Student: The target is an ABM domain-containing protein from Candidatus Heimdallarchaeota archaeon LC_3, possibly just one domain of it.

Its sequence is: MVHITISYSVEDYDKWNSTFNFHSETRKKAGCLSATVYVNPDDRNSLNILFEWDSKENFNKFLSNPELKEGMAKSGLTSQPTIKFWDLHKE

The starting binder is a nanobody: EVQLVESGGGLVQPGGSLRLSCVGSGRISDVLFMGWYRQAPGQEPEFLARILGETSTHYADSVKGRFTISRDLAKSTVYLQMDYLKPEDTAVYYCNAYILLGQSNAWGQGTQVTVSS

Here is the predicted structure of the unmutated complex.
């Protein structure tokens, strides 16, 4: 299991959200375990998505999926995504 | 690997127009965004426009309404139509391709645009 954040901006949150939710089953079949969407409180078109995936390999494979590129075009991305991998900090 | 080659730069009078072209080769199917940047001597590079797919475009405020990005997917070519050019548009213009897997950028060699009487 890997923890991932992906940040980017979109033209219109509601358009993005509809497209994102439409593809939730496709992400699940690819290995996505959970997705939590955060928005910038000063600009709701600025997004940060916290993902859990079953593996880094399956996540990277999903990034190469042509359906993802089509979905990103339809969802109205306006910036290059920033992707970071994280470990859960335990205290 | 993705390789990019720009063309269409040159000398133009204020108020004139130019159309830049960028031809991509190599692993073009890996590219998420195509875009244009410019850099004048002694300045930071400036984002101008990017395109995702055929019609999803985004522009910097400084060029909105004057510059238009478009692409021909069959030719792996991206265009920048520049209208109502001003002396401050003088710069080297760079084509850019962003690849999501690995979060990497490919850059062309640049093409000079000079706006002067």
């Amino acid at each position: 299991m890997v923890h991932i954040t992906i940040s980017y901006s979109v033209e219109d949150y509601d358009k993005w959200n509809s497209t994102f939710n439409f593809h939730s089953e496709t992400r699940k079949k690819a290995g996505c375990l959970s997705a939590t969407v955060y928005v910038n409180p000063d600009d709701r078109n600025s997004l940060n998505i916290l993902f859990e995936w079953d593996s880094k390999e399956n996540f990277n494979k999903f990034l190469s999926n042509p359906e993802l590129k089509e979905g990103m075009a339809k969802s109205g991305l306006t910036s290059q995504p920033t992707i970071k991998f994280w470990d859960l900090h335990k205290e | 690997e993705v390789q990019l080659v720009e063309s269409g730069g040159g000398l133009v009078q204020p108020g004139g127009s130019l159309r830049l072209s960028c031809v991509g080769s190599g692993r073009i199917s890996d590219v998420l965004f195509m875009g244009w940047y410019r850099q004048a001597p002694g300045q930071e590079p400036e984002f101008l426009a990017r395109i995702l797919g055929e019609t999803s475009t985004h522009y910097a405020d400084s060029v909105k309404g004057r510059f238009t990005i478009s692409r021909d997917l069959a030719k792996s070519t991206v265009y920048l139509q520049m209208d109502y050019l001003k002396p401050e548009d003088t710069a080297v213009y760079y084509c850019n391709a962003y690849i999501l897997l690995g979060q990497s950028n490919a850059w062309g060699q640049g093409t000079q645009v000079t706006v002067s009487s």

Where is the site?

Tutor: Numbering sequentially along each chain, it spans the target's helical residues Leu63, Lys69 and Met72, a loop from Leu77 to Pro81, and a strand bearing Ile83. All structures and binding changes here are computed, not measured.

Student: I'm worried L32V with R50H might wreck binding. Should I be?

Tutor: No, binding is predicted to improve, and both mutations carry forward. In CDR1, Val32 keeps target Met72 and trades Pro81 for Lys69. In CDR2, Arg50 hydrogen-bonds to the target's Thr78 backbone, whereas His50 bonds to the Leu77 backbone and rests against Thr78. Binder Phe33 also gains target Pro81, and binder Ser56 gains target Ala73. Shorter side chains may allow a closer fit, though neither mutation is tested alone.

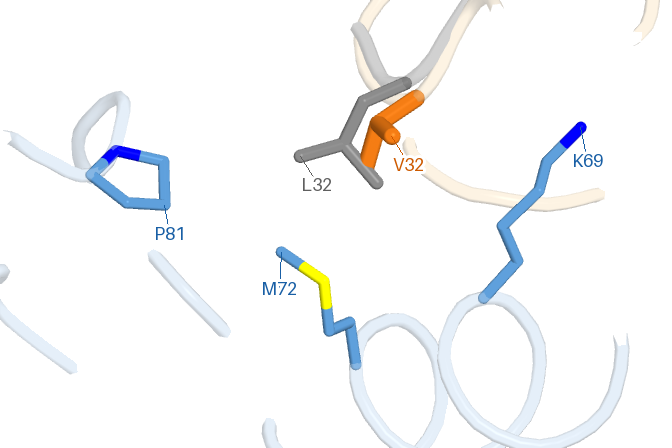
L32V beside target Lys69, Met72 and Pro81, with the old side chain gray, the new one orange and target residues blue. These views use one predicted model apiece and draw its polar contacts as dashes; the description keeps to bonds found in a majority of the models.

Student: Say we add F33N and S56F. Gain, loss, or no real change?

Tutor: A large predicted loss. In the best design so far, Phe33 lies across the target loop, and Ser56 hydrogen-bonds to the target's Ala73 backbone. This variant cannot be placed reliably, so I can only suspect lost hydrophobic packing, crowding by Phe56, or both.

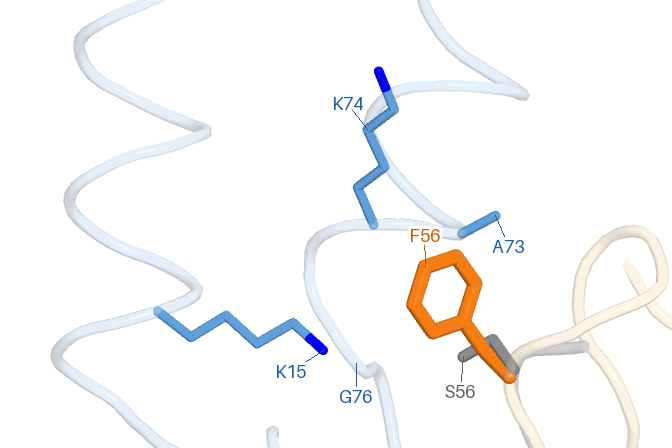
S56F laid onto the earlier pose, near target Lys15, Ala73, Lys74 and Gly76.

Student: So if I introduce V32I and Y98W, does binding go down?

Tutor: Yes, it is expected to drop. Ile32 keeps valine's partners. In CDR3, Trp98 still meets target Gln80 and Pro81, but hydrogen-bonds to Gln80 instead of the Pro81 backbone. Binder His50, Leu100 and Gln103 all lose contacts, suggesting that the extra bulk unsettles the interface.

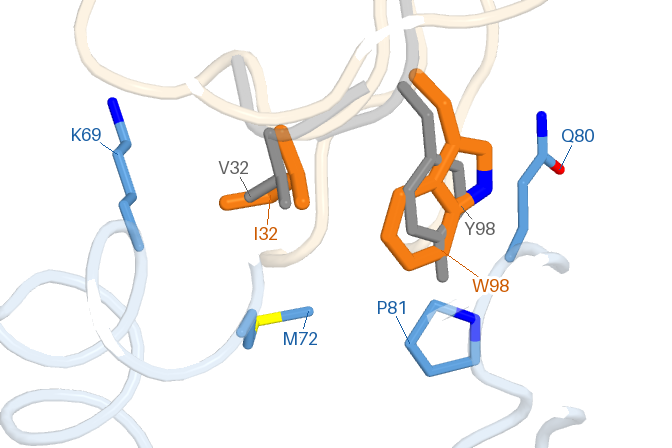
Y98W and V32I with target Lys69, Met72, Gln80 and Pro81.

Student: How's binding affected by L52P with Q103F?

Tutor: Very negatively, in the model. Leu52 in CDR2 covers target Met72 and Ala73, while proline only grazes Ala73, and binder Ser56 loses its hold there. Phe103 in CDR3 reaches target Phe59, Leu63 and Phe85 but gives up glutamine's hydrogen bond to the Ile83 backbone. The new hydrophobic contacts apparently cannot cover these losses.

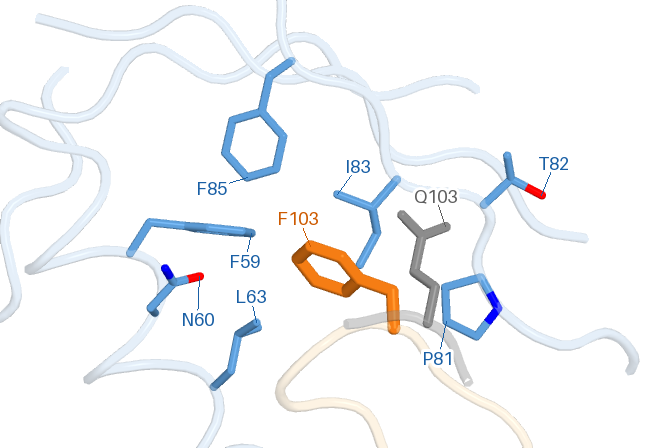
Q103F among target Phe59, Leu63, Ile83 and Phe85.

Student: What's your best estimate: does V31W strengthen, weaken or preserve binding?

Tutor: It weakens it greatly, by this prediction. Val31 in CDR1 hydrogen-bonds to target Lys69 through its backbone. Tryptophan has the same backbone, yet no dependable pose emerges, so its large ring may not fit beside the helix.

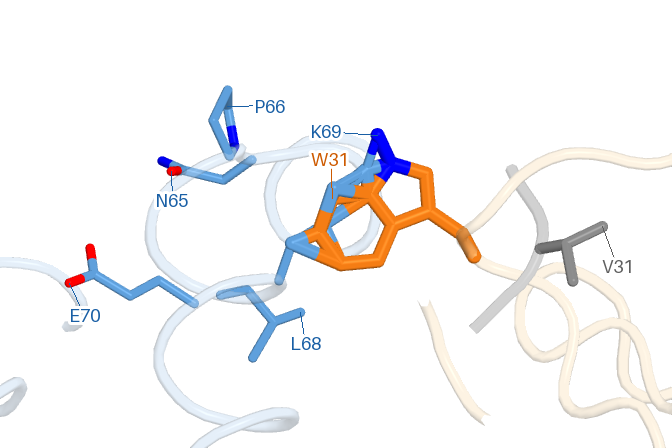
V31W near target Pro66, Leu68, Lys69 and Glu70.

Student: Should I worry that T55D with Y98F might ruin binding?

Tutor: No, the pair is predicted to enhance it, giving a new best design so far. Binder position 55 makes no lasting target contact before or after. Phe98 stays against target Gln80 and Pro81, without tyrosine's hydrogen bond to the Pro81 backbone. That bond seems dispensable, but the contacts don't explain the gain or show which mutation supplies it.

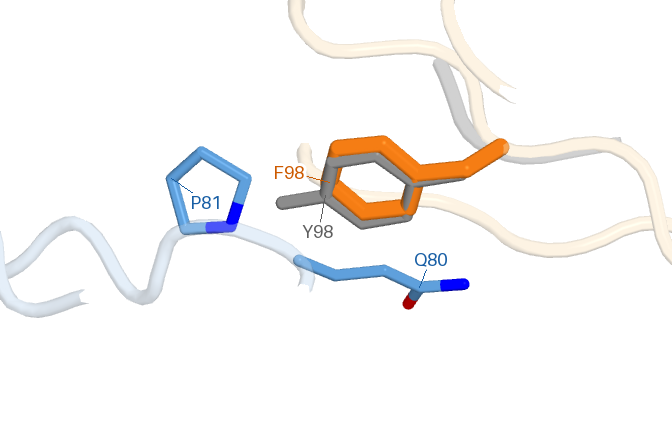
Y98F against target Gln80 and Pro81.

Student: Suppose we engineer in V32Y and F98T. Gain, loss, or neither?

Tutor: A heavy computed loss, with no trustworthy pose. Val32 sits against target Met72, where tyrosine may be too large, and threonine probably cannot cover target Gln80 and Pro81 as Phe98 does.

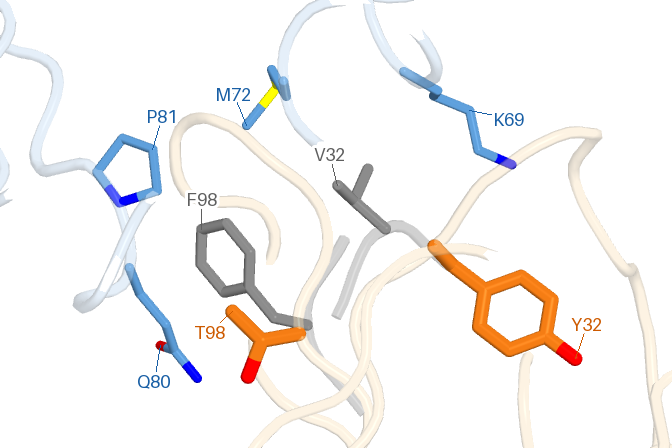
V32Y and F98T laid onto the earlier pose, with target Lys69, Met72, Gln80 and Pro81.

Student: If I introduce Q103Y alone, does binding go down?

Tutor: Yes, predicted binding falls. Tyr103 reaches target Phe59, Leu63 and Phe85 and hydrogen-bonds to Asn60, but glutamine's bond to the Ile83 backbone disappears. Binder Leu100 also exchanges target Pro81 and Ile83 for Leu68. Holding the strand seems worth more than the added aromatic contact.

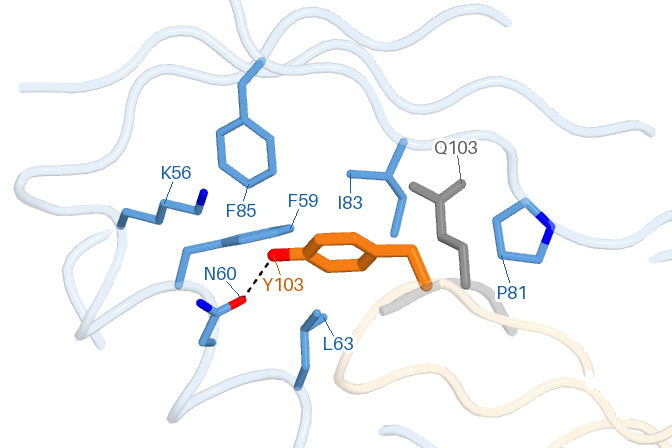
Q103Y among target Phe59, Asn60, Leu63, Ile83 and Phe85.

Student: How do S29D and F98I affect binding?

Tutor: The prediction is much worse, and the variant finds no convincing placement. Ser29 in CDR1 bonds to target Lys69 through its backbone, so a negative side chain need not help. Branched isoleucine may also replace Phe98's flat ring poorly. Either could be responsible.

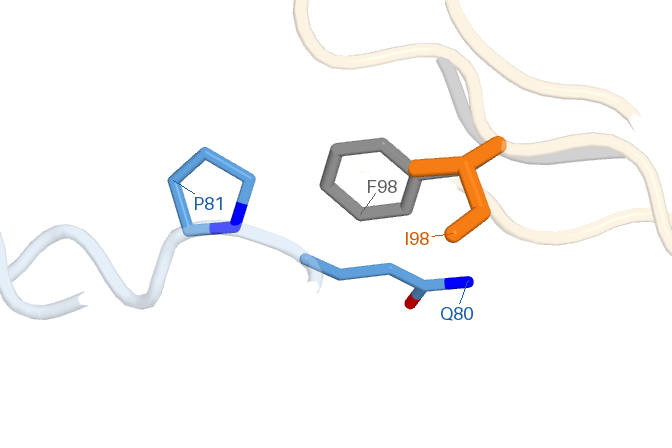
F98I laid onto the earlier pose, beside target Gln80 and Pro81.

Student: Could you estimate whether N96D strengthens, weakens or preserves binding?

Tutor: It sharply weakens modelled binding. Asn96 in CDR3 hydrogen-bonds to target Gln80, and with aspartate the pose becomes uncertain. The shapes are similar, but aspartate is charged and its side chain cannot donate a hydrogen bond, so the neutral amide probably matters.

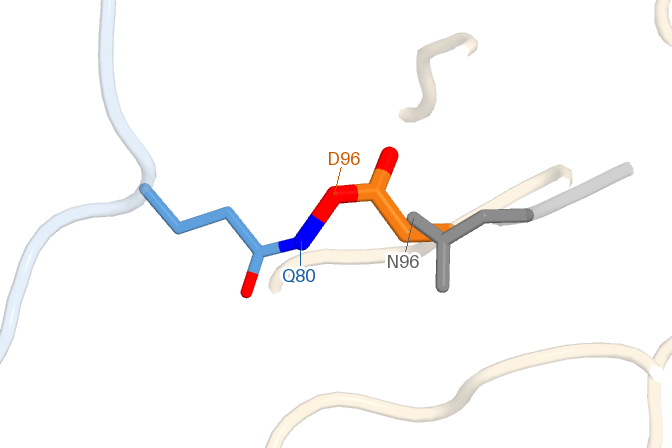
N96D next to target Gln80.

Student: I'm worried about N96L with F98L. Should I be?

Tutor: Yes, binding is predicted to worsen greatly, and no reliable complex forms in the model. Leu96 cannot make asparagine's hydrogen bond to target Gln80, and Leu98 lacks the ring that covers Gln80 and Pro81. Both may loosen the same patch.

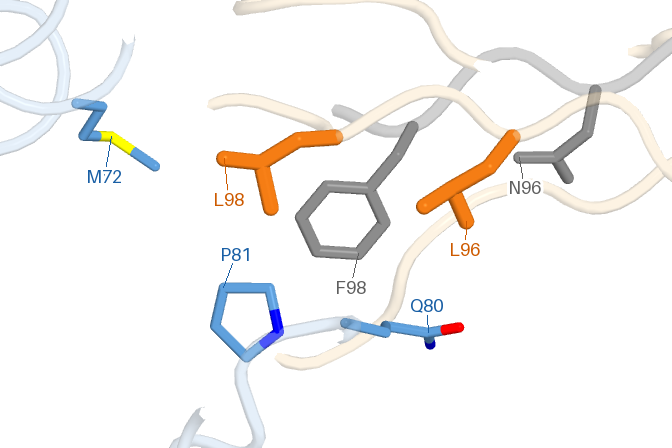
F98L and N96L with target Met72, Gln80 and Pro81.

Student: Say we make F33T. Gain, loss, or no real change?

Tutor: A large loss, as computed. Phe33 touches target Leu77, Ser79, Gln80 and Pro81, whereas Thr33 holds no consistent contact. Binder Val31 also loses its bond to target Lys69. Threonine is plausibly too short and polar for this spot.

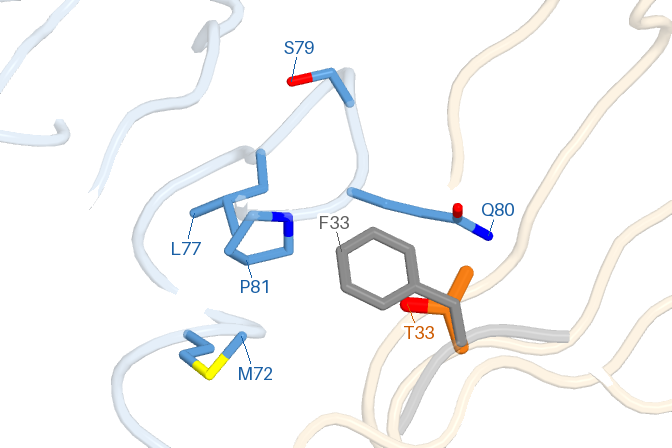
F33T facing target Leu77, Ser79, Gln80 and Pro81.

Student: And if I introduce F33M, does binding go down?

Tutor: No, predicted binding goes up, and this becomes the best design so far. Met33 keeps only target Gln80 among the ring's partners, while binder Leu52 gains target Leu77. Unlike threonine or asparagine, methionine is long and nonpolar, and its flexibility may let neighbours settle better than a rigid ring does.

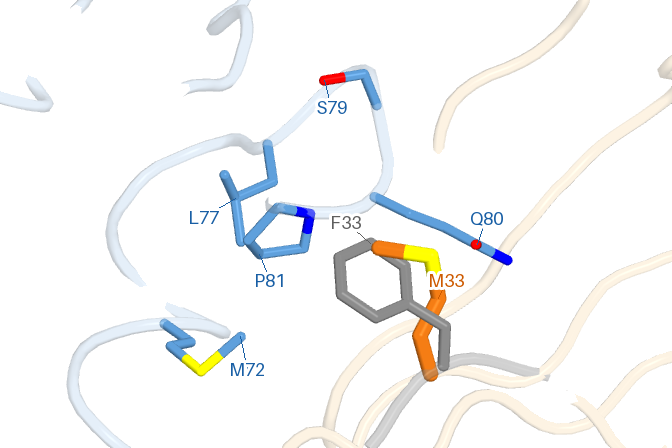
F33M facing target Leu77, Ser79, Gln80 and Pro81.

Student: How's binding affected by L100M with Q103H?

Tutor: Very negatively, by the prediction. Met100 keeps leucine's target partners, Leu63, Met72, Pro81 and Ile83. His103 stays against the target strand but hydrogen-bonds to the backbone of Pro81 instead of Ile83. Losing that bond fits the other Gln103 replacements, although methionine may share the blame.

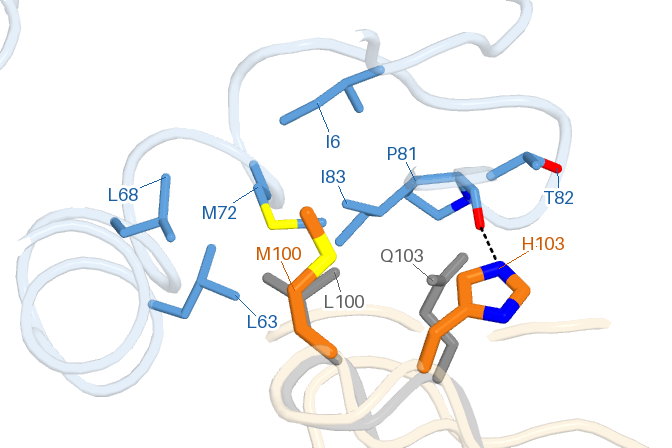
L100M and Q103H with target Leu63, Met72, Pro81, Thr82 and Ile83.

Student: Would you estimate that H50Y with N96L strengthens, weakens or preserves binding?

Tutor: It is expected to weaken it severely, with the pose left unresolved. His50 bonds to the target's Leu77 backbone and Asn96 to target Gln80. A larger ring and a nonpolar side chain could disrupt these links to the loop.

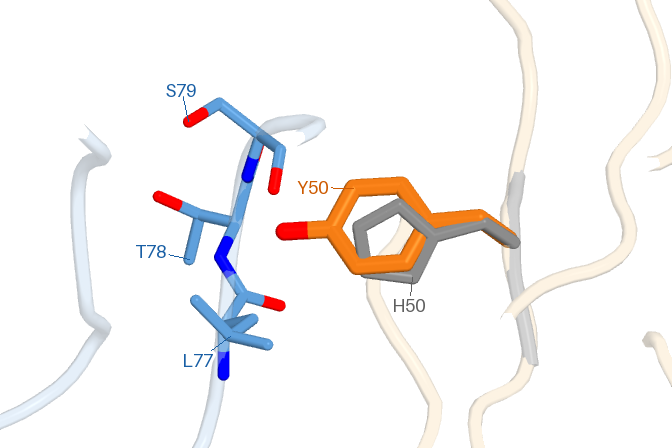
H50Y laid onto the earlier pose, near target Leu77, Thr78 and Ser79.

Student: Might F98Y wreck binding?

Tutor: Yes, it is predicted to be far worse. Phe98 rests on target Gln80 and Pro81, and restoring the hydroxyl leaves no credible pose. Earlier designs accommodate Tyr98, but they have Phe33 and Thr55 where this one has Met33 and Asp55. The effect seems to depend on that background, though the contacts don't show how.

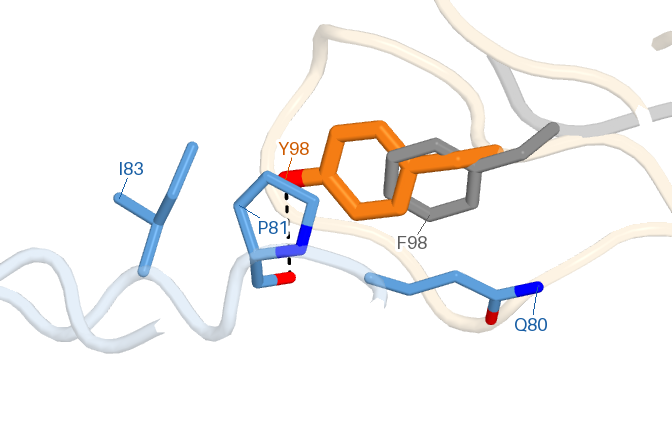
F98Y beside target Gln80, Pro81 and Ile83.

Student: Say we engineer in H58L and L100M. Gain, loss, or no change?

Tutor: A steep predicted loss. His58 in CDR2 leans on target Thr78, and Leu100 occupies the hydrophobic patch around target Leu63 and Met72. The variant has no clear pose to inspect. Both variants containing Met100 fare badly, but neither isolates it.

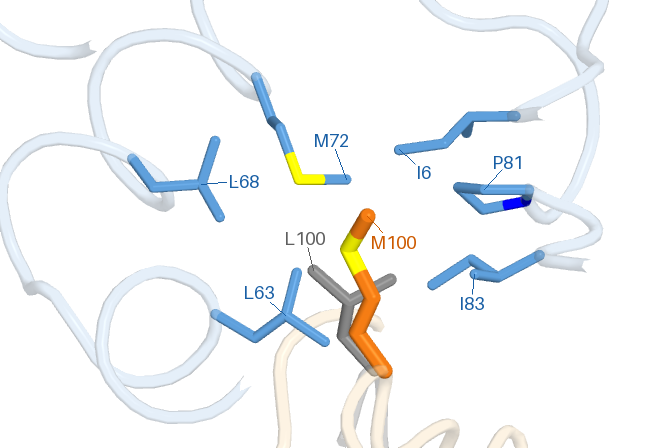
L100M among target Leu63, Met72, Pro81 and Ile83.

Student: Which design comes out best overall?

Tutor: The one carrying L32V, F33M, R50H, T55D and Y98F. Its predicted binding is far better than the starting design's, and its interface is modelled with confidence.

Its sequence is: EVQLVESGGGLVQPGGSLRLSCVGSGRISDVVMMGWYRQAPGQEPEFLAHILGEDSTHYADSVKGRFTISRDLAKSTVYLQMDYLKPEDTAVYYCNAFILLGQSNAWGQGTQVTVSS

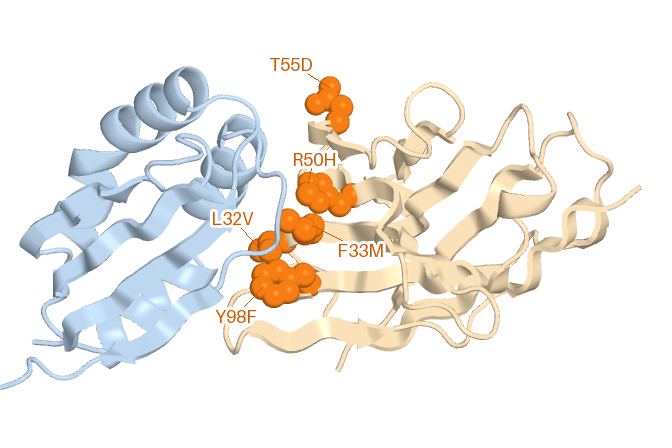
The final complex, target pale blue and binder pale orange, with side chains that differ from the start as orange spheres.

Student: So what does this target want from a binder?

Tutor: The predictions favor moderately sized hydrophobic side chains framed by well-placed hydrogen bonds. Along the target helices, that means binder Val32, Leu52, Leu100 and Leu101, with the CDR1 backbone holding target Lys69. At the target loop, they favor binder His50 and His58, a long nonpolar Met33, a neutral amide at 96 and a plain phenyl ring at 98. At the strand, they favor binder Gln103 bonding to the target's Ile83 backbone.

Single mutations argue against great bulk at binder position 31, a short polar residue at 33, negative charge at 96, tyrosine at 103 and, in the final background, a hydroxyl at 98. Larger residues at 32, proline at 52, nonaromatic residues at 98 and methionine at 100 also look unfavorable, though that evidence comes only from paired mutations.